# A nanobody at the helix and strand of an Aliivibrio DUF559 protein

A phenylalanine projects from a helix of the DUF559 domain-containing protein of Aliivibrio, offering an aromatic face among acidic and polar neighbours. This helix and a nearby β-strand form the target site for a series of variants of a 122-residue nanobody.

Target sequence: MTLIYNKSKHKTLRQKLRSEVPTAERVLWNKLRRNQLNVKFRRQYGIGRYVCDFYNAEYKLVIELDGDSHFTPEAENYDAIRNEYMRNLGMSVLRFTNQDIMNNINGVIEFILIHIDQLKSE

Starting nanobody: EVQLLESGGGEVQPGGSLRLSCAASGFTISSSDTSWYRQAPGKQREWVSTITTNGRAIRAESVKGRFTISRDNAKNTLYLQMSSLRAEDTAVYYCAKLKPGTAFSISGVDSWGQGTLVTVKP

Predicted complex (target, then binder):
């Protein structure tokens, strides 16, 4: 249990990083917070050795924001390993770029709601 | 082998309409999220619209109310109905098969078509 969810250590580090957070993460959080989508999201949530940008425990839904430096072969391999780890835990992962958030927040929210609806029917 | 073949592009006057088609082979069109993207000369490829596996559609704000994505599962074909076309819609339009969990990022596209040109002339 503790090895999968090292929440208190990662939560403390992530609380410091929130004061320096890129605009895209803040924009999305303002739409997710306070149960606005009728589900609870937590940000900077630790799952094993990884920290997820946003997480919903009810449907095991992970949301990741990809920065500009994320699109290298090394990052793609890291993502493949990370995604397999999450899938083995029963998590569903959605990925958005900073541009998706900044340029199409309404589409992002619609996509999230569509996936929550799909997960409800499973 | 996954293949995507776009057609239906051409020259049209402002305010006109076109319907793009994307014939898919090597996968069942309804088994993946599928999308249209476009790339104007000198610009980055941008997301236009997505239809999800459960048939839900989302679209970029710039095309909302003007473009409608759909598919015909029996023909294994994706469509984009474009109306109220403007000069800024001039671009090569690409059909795309998406990796699971991909919203709008081009890095999450699994397979691209070769594109079909739409030109809106003044």
């Amino acid at each position: 249990m503790t090895l999968i969810y090292n929440k208190s250590k990662h939560k403390t580090l992530r609380q410091k990083l929130r004061s320096e957070v890129p605009t895209a993460e803040r924009v999305l959080w303002n739409k997710l917070r306070r149960n606005q989508l009728n589900v609870k999201f937590r940000r900077q949530y630790g799952i094993g050795r990884y920290v997820c940008d946003f997480y919903n425990a009810e449907y095991k839904l992970v949301i990741e924001l990809d920065g500009d430096s994320h699109f290298t072969p090394e990052a793609e391999n890291y993502d493949a390993i990370r995604n397999e780890y999450m899938r083995n835990l029963g998590m569903s992962v959605l990925r958005f770029t900073n541009q998706d958030i900044m340029n199409n927040i309404n589409g992002v929210i619609e996509f999230i709601l569509i996936h929550i609806d799909q997960l409800k029917s499973e | 082998e996954v293949q995507l073949l776009e057609s239906g592009g051409g020259e049209v006057q402002p305010g006109g309409s076109l319907r793009l088609s994307c014939a898919a082979s090597g996968f069942t069109i309804s088994s993946s999220d599928t999308s249209w993207y476009r790339q104007a000369p000198g610009k980055q490829r941008e997301w236009v619209s997505t239809i999800t596996t459960n048939g839900r559609a989302i679209r970029a704000e710039s095309v909302k109310g003007r473009f409608t994505i759909s598919r015909d599962n029996a023909k294994n074909t994706l469509y984009l109905q474009m109306s109220s076309l403007r000069a800024e819609d001039t671009a090569v339009y690409y059909c795309a098969k998406l990796k699971p969990g991909t919203a709008f990022s081009i890095s999450g596209v699994d397979s691209w078509g070769q594109g079909t040109l739409v030109t809106v002339k003044p």

All structures, and all judgements of whether an edit helps, harms or preserves binding, are computed rather than measured. Each trial edits the template, meaning the best design so far. Numbering is sequential along each chain and follows no antibody scheme, and residues belong to the binder unless marked as the target's.

At the start, the binder's CDR2 loop lies against the helix around that phenylalanine, target F111. CDR3 meets both the helix and the strand that carries target R95 and F96.

## 1. G101S

This edit adds a small polar side chain to CDR3, where G101 makes a main-chain hydrogen bond with the backbone of target R95. The variant is predicted to bind more loosely than the template and is set aside.

No reliable placement emerges, so its contacts are unknown. In this version of the loop, glycine may ease the backbone geometry needed to meet the strand.

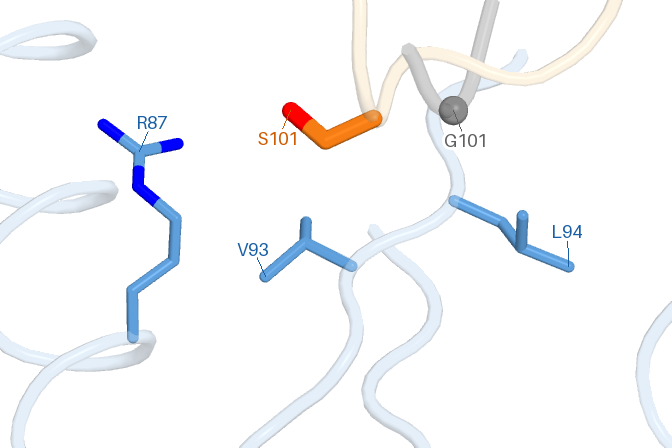
G101S, laid onto the template's pose near target R87, V93 and L94, with the old side chain gray, the new one orange and target residues blue. These views use one predicted model apiece and draw its polar contacts as dashes; the discussion ignores those that don't recur across predictions.

## 2. A103E and S105A

In CDR3, A103 rests against target F96 and F111, while S105 only grazes target F71, T97 and D100. Prediction places the pair of edits far below the template.

The complex is too uncertain to read. Putting a carboxylate against two aromatic rings would plausibly strip it of water without supplying a partner, though the effect of S105A cannot be separated.

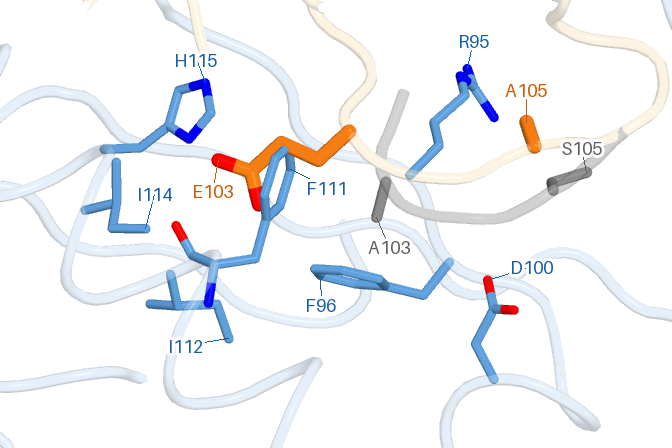
A103E and S105A, overlaid on the template's pose, with target R95, F96, D100 and F111.

## 3. R56K and S105K

R56 in CDR2 lies against target I114 and forms a salt bridge with target D117, whereas S105 is only lightly engaged. Binding after the two edits is predicted to be far weaker.

No dependable pose results. Lysine keeps arginine's charge but lacks its reach and flat guanidinium group, which may matter at 56. A long cation at 105 might also sit poorly near target R95.

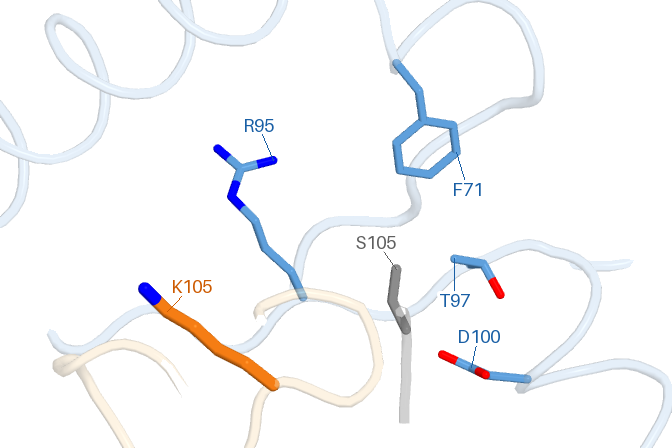
S105K, superimposed on the template's pose, with target F71, R95, T97 and D100.

## 4. T102M

T102 of CDR3, which merely brushes target F111, becomes a longer, flexible methionine. This edit is expected to make binding about the same, and the template keeps threonine.

M102 lies against target R95. The contact brings no evident gain, perhaps because ordering a flexible side chain costs as much as the packing returns.

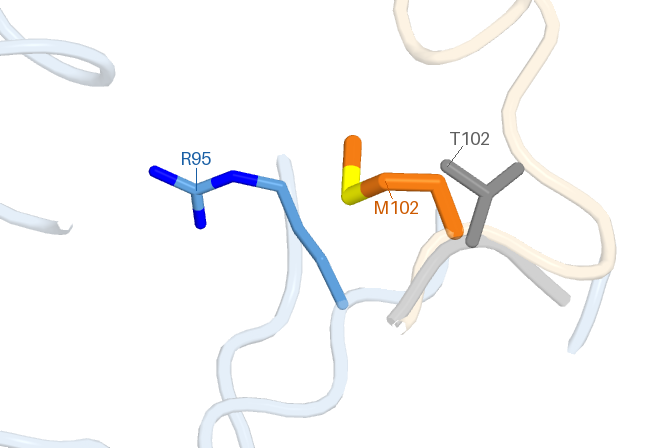
T102M beside target R95.

## 5. F104Y

F104 of CDR3 nestles among target F96, D100, G107 and V108, and the edit adds a hydroxyl to its ring. Carrying F104Y, the binder forms a modelled interaction far weaker than the template's.

The variant has no convincing placement. So large a penalty for one oxygen suggests a close-fitting pocket with neither room nor a hydrogen-bond partner at the ring's tip.

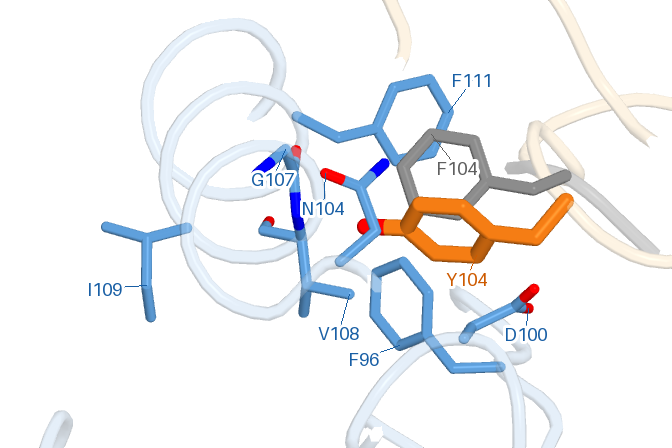
F104Y, laid onto the template's pose, among target F96, D100, G107, V108 and F111.

## 6. G101Q and F104K

These edits replace both the glycine bonded to target R95 and the ring seated against target F96 and V108. The variant is predicted to bind far more loosely.

Its contacts cannot be assigned. Lysine would bring charge into a largely nonpolar pocket, a likely liability, but glutamine may contribute as well.

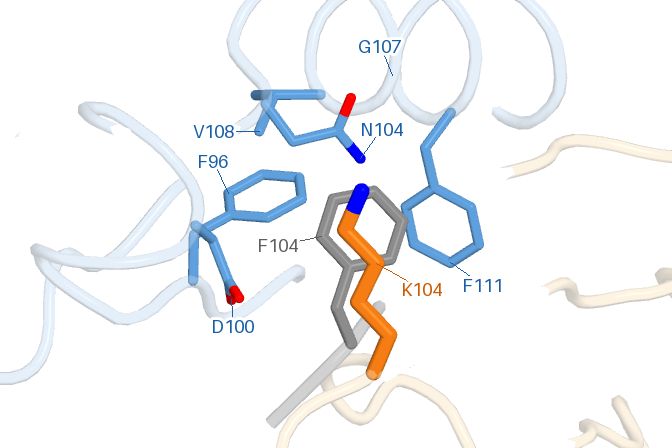
F104K, overlaid on the template's pose, with target F96, D100, V108 and F111.

## 7. D33Q and S105V

D33 in CDR1 skims target F111, and S105 lies at the fringe of target T97 and D100. The computed ranking puts this pair below the template.

The pose is uncertain, and such faint original contacts explain little. Either the lost charge at 33 or a branched, nonpolar group at 105 could be responsible.

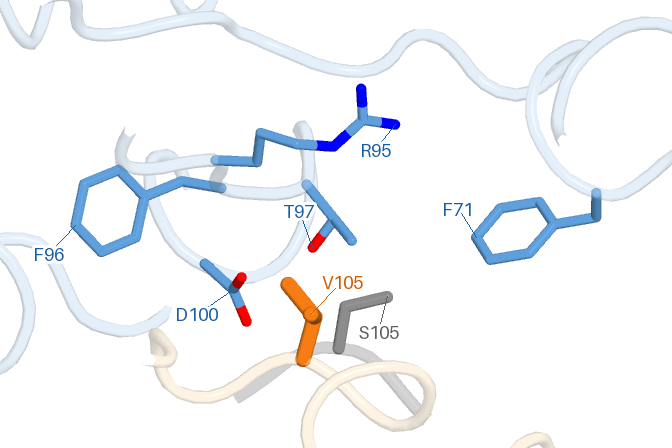
S105V near target F71, R95, T97 and D100.

## 8. A57K and G101Y

A57 in CDR2 makes glancing contact with target E110, while G101 pairs with the backbone of target R95. Binding after both are enlarged is computed to be far weaker.

No trustworthy pose shows whether lysine reaches the glutamate. A bulky tyrosine may hold CDR3 away from the strand, although neither edit is tested alone.

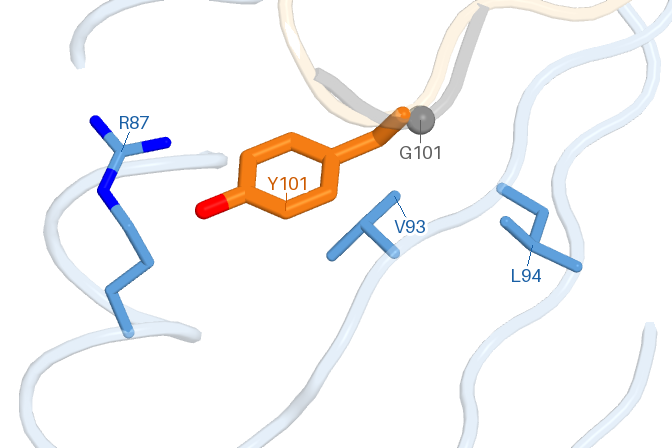
G101Y, superimposed on the template's pose, beside target R87, V93 and L94.

## 9. I58F

I58 in CDR2 presses on target E110 and F111. Putting phenylalanine here is expected to make binding weaker.

The new ring cannot be placed with confidence. Since both residues are hydrophobic, shape is the likely difference: compact isoleucine may fit the helix surface better than a broad, rigid ring.

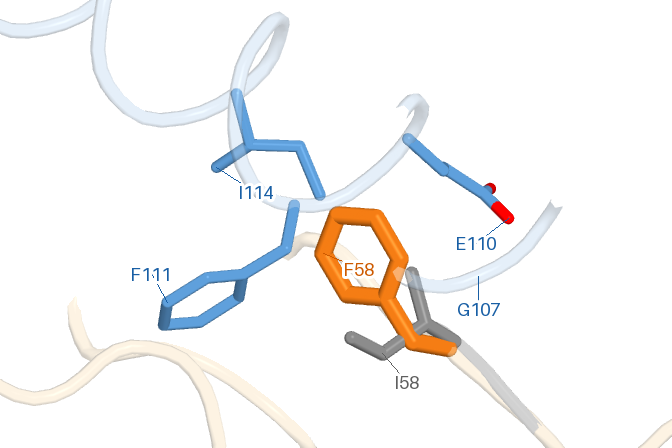
I58F, laid onto the template's pose, against target G107, E110, F111 and I114.

## 10. D33Q and S105I

D33, at the edge of target F111, again becomes glutamine, while S105, near target T97 and D100, becomes isoleucine. With these edits, the binder's predicted interaction is weaker than the template's.

Again the geometry is unresolved. Trials 7 and 10 share both D33Q and a branched hydrocarbon at 105, so their agreement cannot identify the cause.

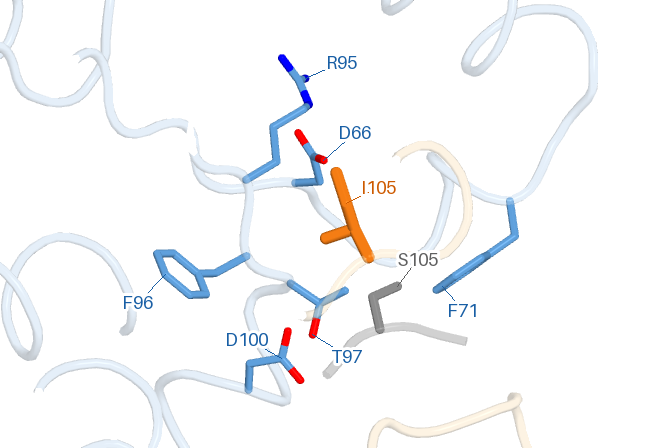
S105I with target D66, F71, R95, T97 and D100.

## 11. N54S and A103G

Both edits shorten a residue: N54 in CDR2 leans on target Q118, and A103 on target F96 and F111. The variant is predicted to bind more tightly and becomes the template.

S54 only grazes target I114 and Q118, while G103 takes over from G101 the backbone hydrogen bond to target R95. Elsewhere, T53 gains a hydrogen bond to target Q118, and framework E61 gains one to target N106 and a backbone-mediated one to target N104. Losing the methyl group may let CDR3 settle closer to the strand, but the credit belongs to the pair.

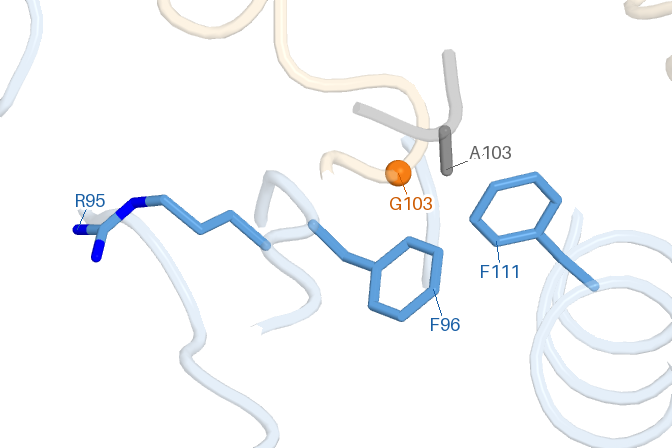
A103G beside target R95, F96 and F111.

## 12. R56L and F104Y

R56 still contacts target I114 and pairs with target D117, and F104 now touches target F111 as well as its earlier neighbours. Prediction places these edits far below the new template.

No reliable complex emerges. Leucine cannot form the salt bridge, but tyrosine alone is costly in trial 5, so this result says little about position 56.

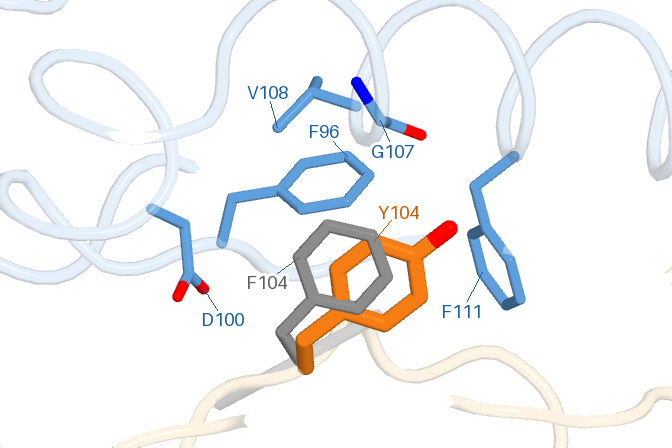
F104Y, overlaid on the template's pose, with target F96, D100, G107, V108 and F111.

## 13. S54N and S105H

S54, lightly touching target I114 and Q118, returns to asparagine, and S105, now resting on target R95, becomes histidine. Binding after these edits is predicted to be stronger, and both are carried forward.

H105 lies against target T97 and Q99, with a hydrogen bond to that glutamine and a backbone hydrogen bond to target D100. N54 remains peripheral. I58 extends its contacts to target G107 and I114, and G101 regains its bond to target R95. In exchange, T53 loses its bond to target Q118, E61 its bond to target N104, and F104 its packing on target F96.

Histidine, able both to pack and to hydrogen-bond on this polar patch, is a plausible source of the gain, though the edit is not isolated.

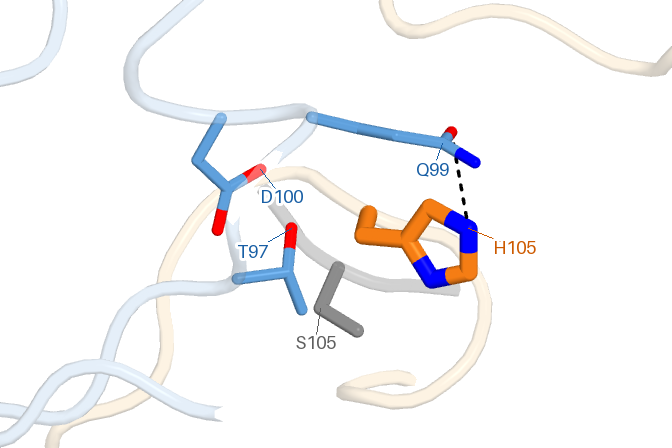
S105H with target T97, Q99 and D100, the previous binder laid onto the new pose.

## 14. L98K

L98, at the base of CDR3, has no persistent contact with the target. Introducing lysine is expected to make binding tighter, and the edit joins the template.

K98 has no persistent contact either, so the interface does not explain the result. An effect on loop conformation or a longer-range attraction to the site's acidic residues is possible.

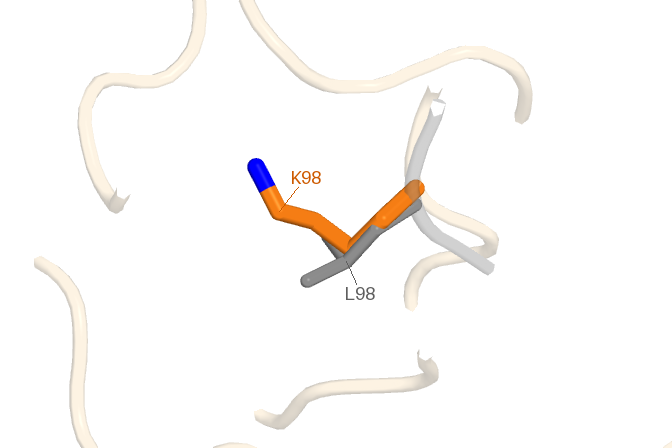
L98K, with no target residue near enough to be drawn.

## 15. T52L and F104H

T52 in CDR2 sits against target F111 and I114. F104 fits among target D100, N104, G107 and V108, with a backbone hydrogen bond to the aspartate. Carrying both edits, the binder forms a modelled interaction far weaker than the template's.

Its pose is undetermined. Histidine's smaller, more polar ring may fill the pocket poorly, and leucine may crowd the helix.

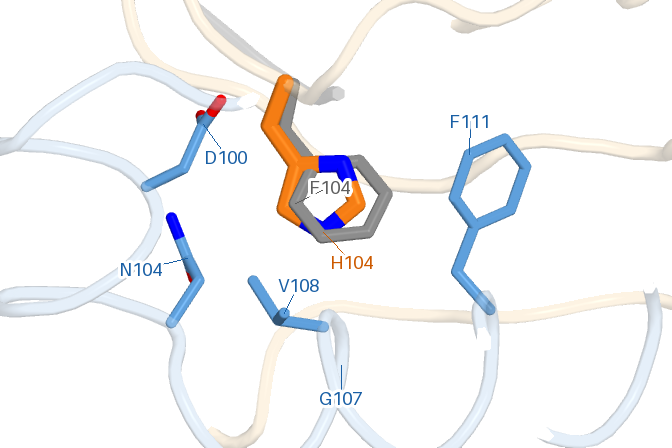
F104H, superimposed on the template's pose, among target D100, N104, G107, V108 and F111.

## 16. I58A and H105S

I58 covers target G107, E110, F111 and I114, while H105 engages target T97, Q99 and D100. With both trimmed, the variant is predicted to bind far more loosely.

A58 only skims the helix, and S105 retains faint contact with target T97 and D100 without the hydrogen bonds. R59 gains a salt bridge to target E110, E61 a backbone hydrogen bond to target N104, and F104 contact with target F96. These additions apparently cannot repay the loss of two fitted patches.

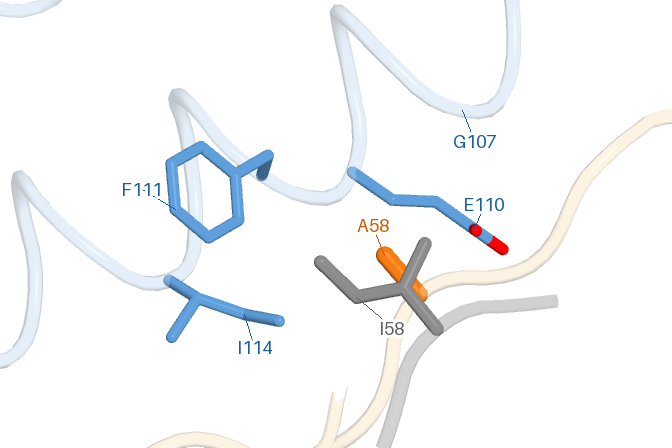
I58A facing target G107, E110, F111 and I114.

## 17. G101N and S107H

G101 holds its backbone bond to target R95, and S107 in CDR3 just reaches target T97. The computed ranking puts the pair about level with the template, and neither edit is kept.

N101 preserves the backbone bond and leans on target L94, while H107 meets target F71. Glycine is therefore not indispensable at 101. Asparagine readily adopts some glycine-like conformations, though the altered loop may also be more tolerant, or H107 may offset a loss.

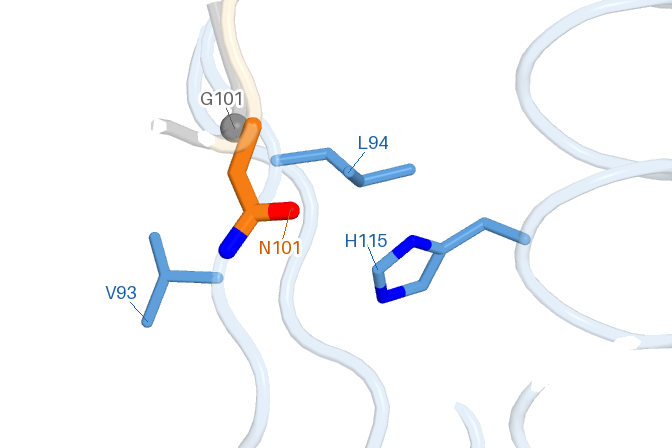
G101N near target V93, L94 and H115.

## What the target wants

The best design is that of trial 14. It differs from the start by L98K, A103G and S105H, is predicted to bind far more tightly, and has a confidently modelled interface.

Final nanobody: EVQLLESGGGEVQPGGSLRLSCAASGFTISSSDTSWYRQAPGKQREWVSTITTNGRAIRAESVKGRFTISRDNAKNTLYLQMSSLRAEDTAVYYCAKKKPGTGFHISGVDSWGQGTLVTVKP

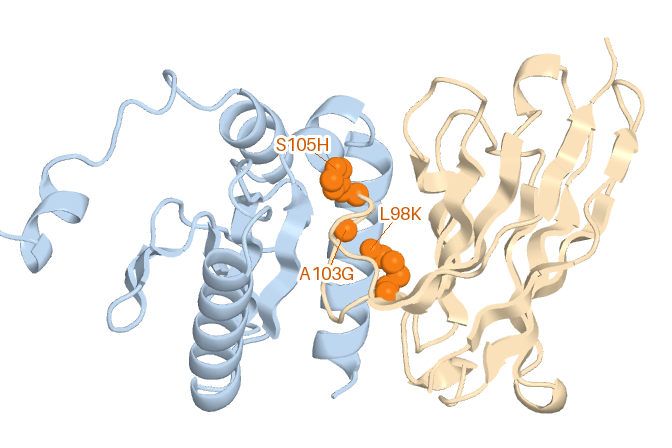
The final complex, with the target pale blue, the binder pale orange and the side chains that differ from the start as orange spheres.

In CDR3, the predictions favor phenylalanine at 104, seated among target D100, N104, G107 and V108. They favor a loop whose backbone pairs with target R95, here through glycines at 101 and 103, and a histidine at 105 that packs and hydrogen-bonds around target Q99. Lysine is preferred to leucine at 98 for reasons the contacts do not reveal.

Along the helix, the favored design sets compact, branched T52 and I58 against target F111 and I114, and R56 bridges to target D117. At the margins, N54 hydrogen-bonds to target Q118 in the final model, E61 does so to target N106, and framework W47 rests on target N104.

Single edits argue against tyrosine at 104, phenylalanine at 58 and, in the starting loop, serine at 101. Paired edits caution, less specifically, against lysine or histidine at 104, glutamate at 103, large residues at 101, alanine at 58, and replacing D33, T52 or R56. Overall, the predictions favor close fit and backbone pairing over added bulk.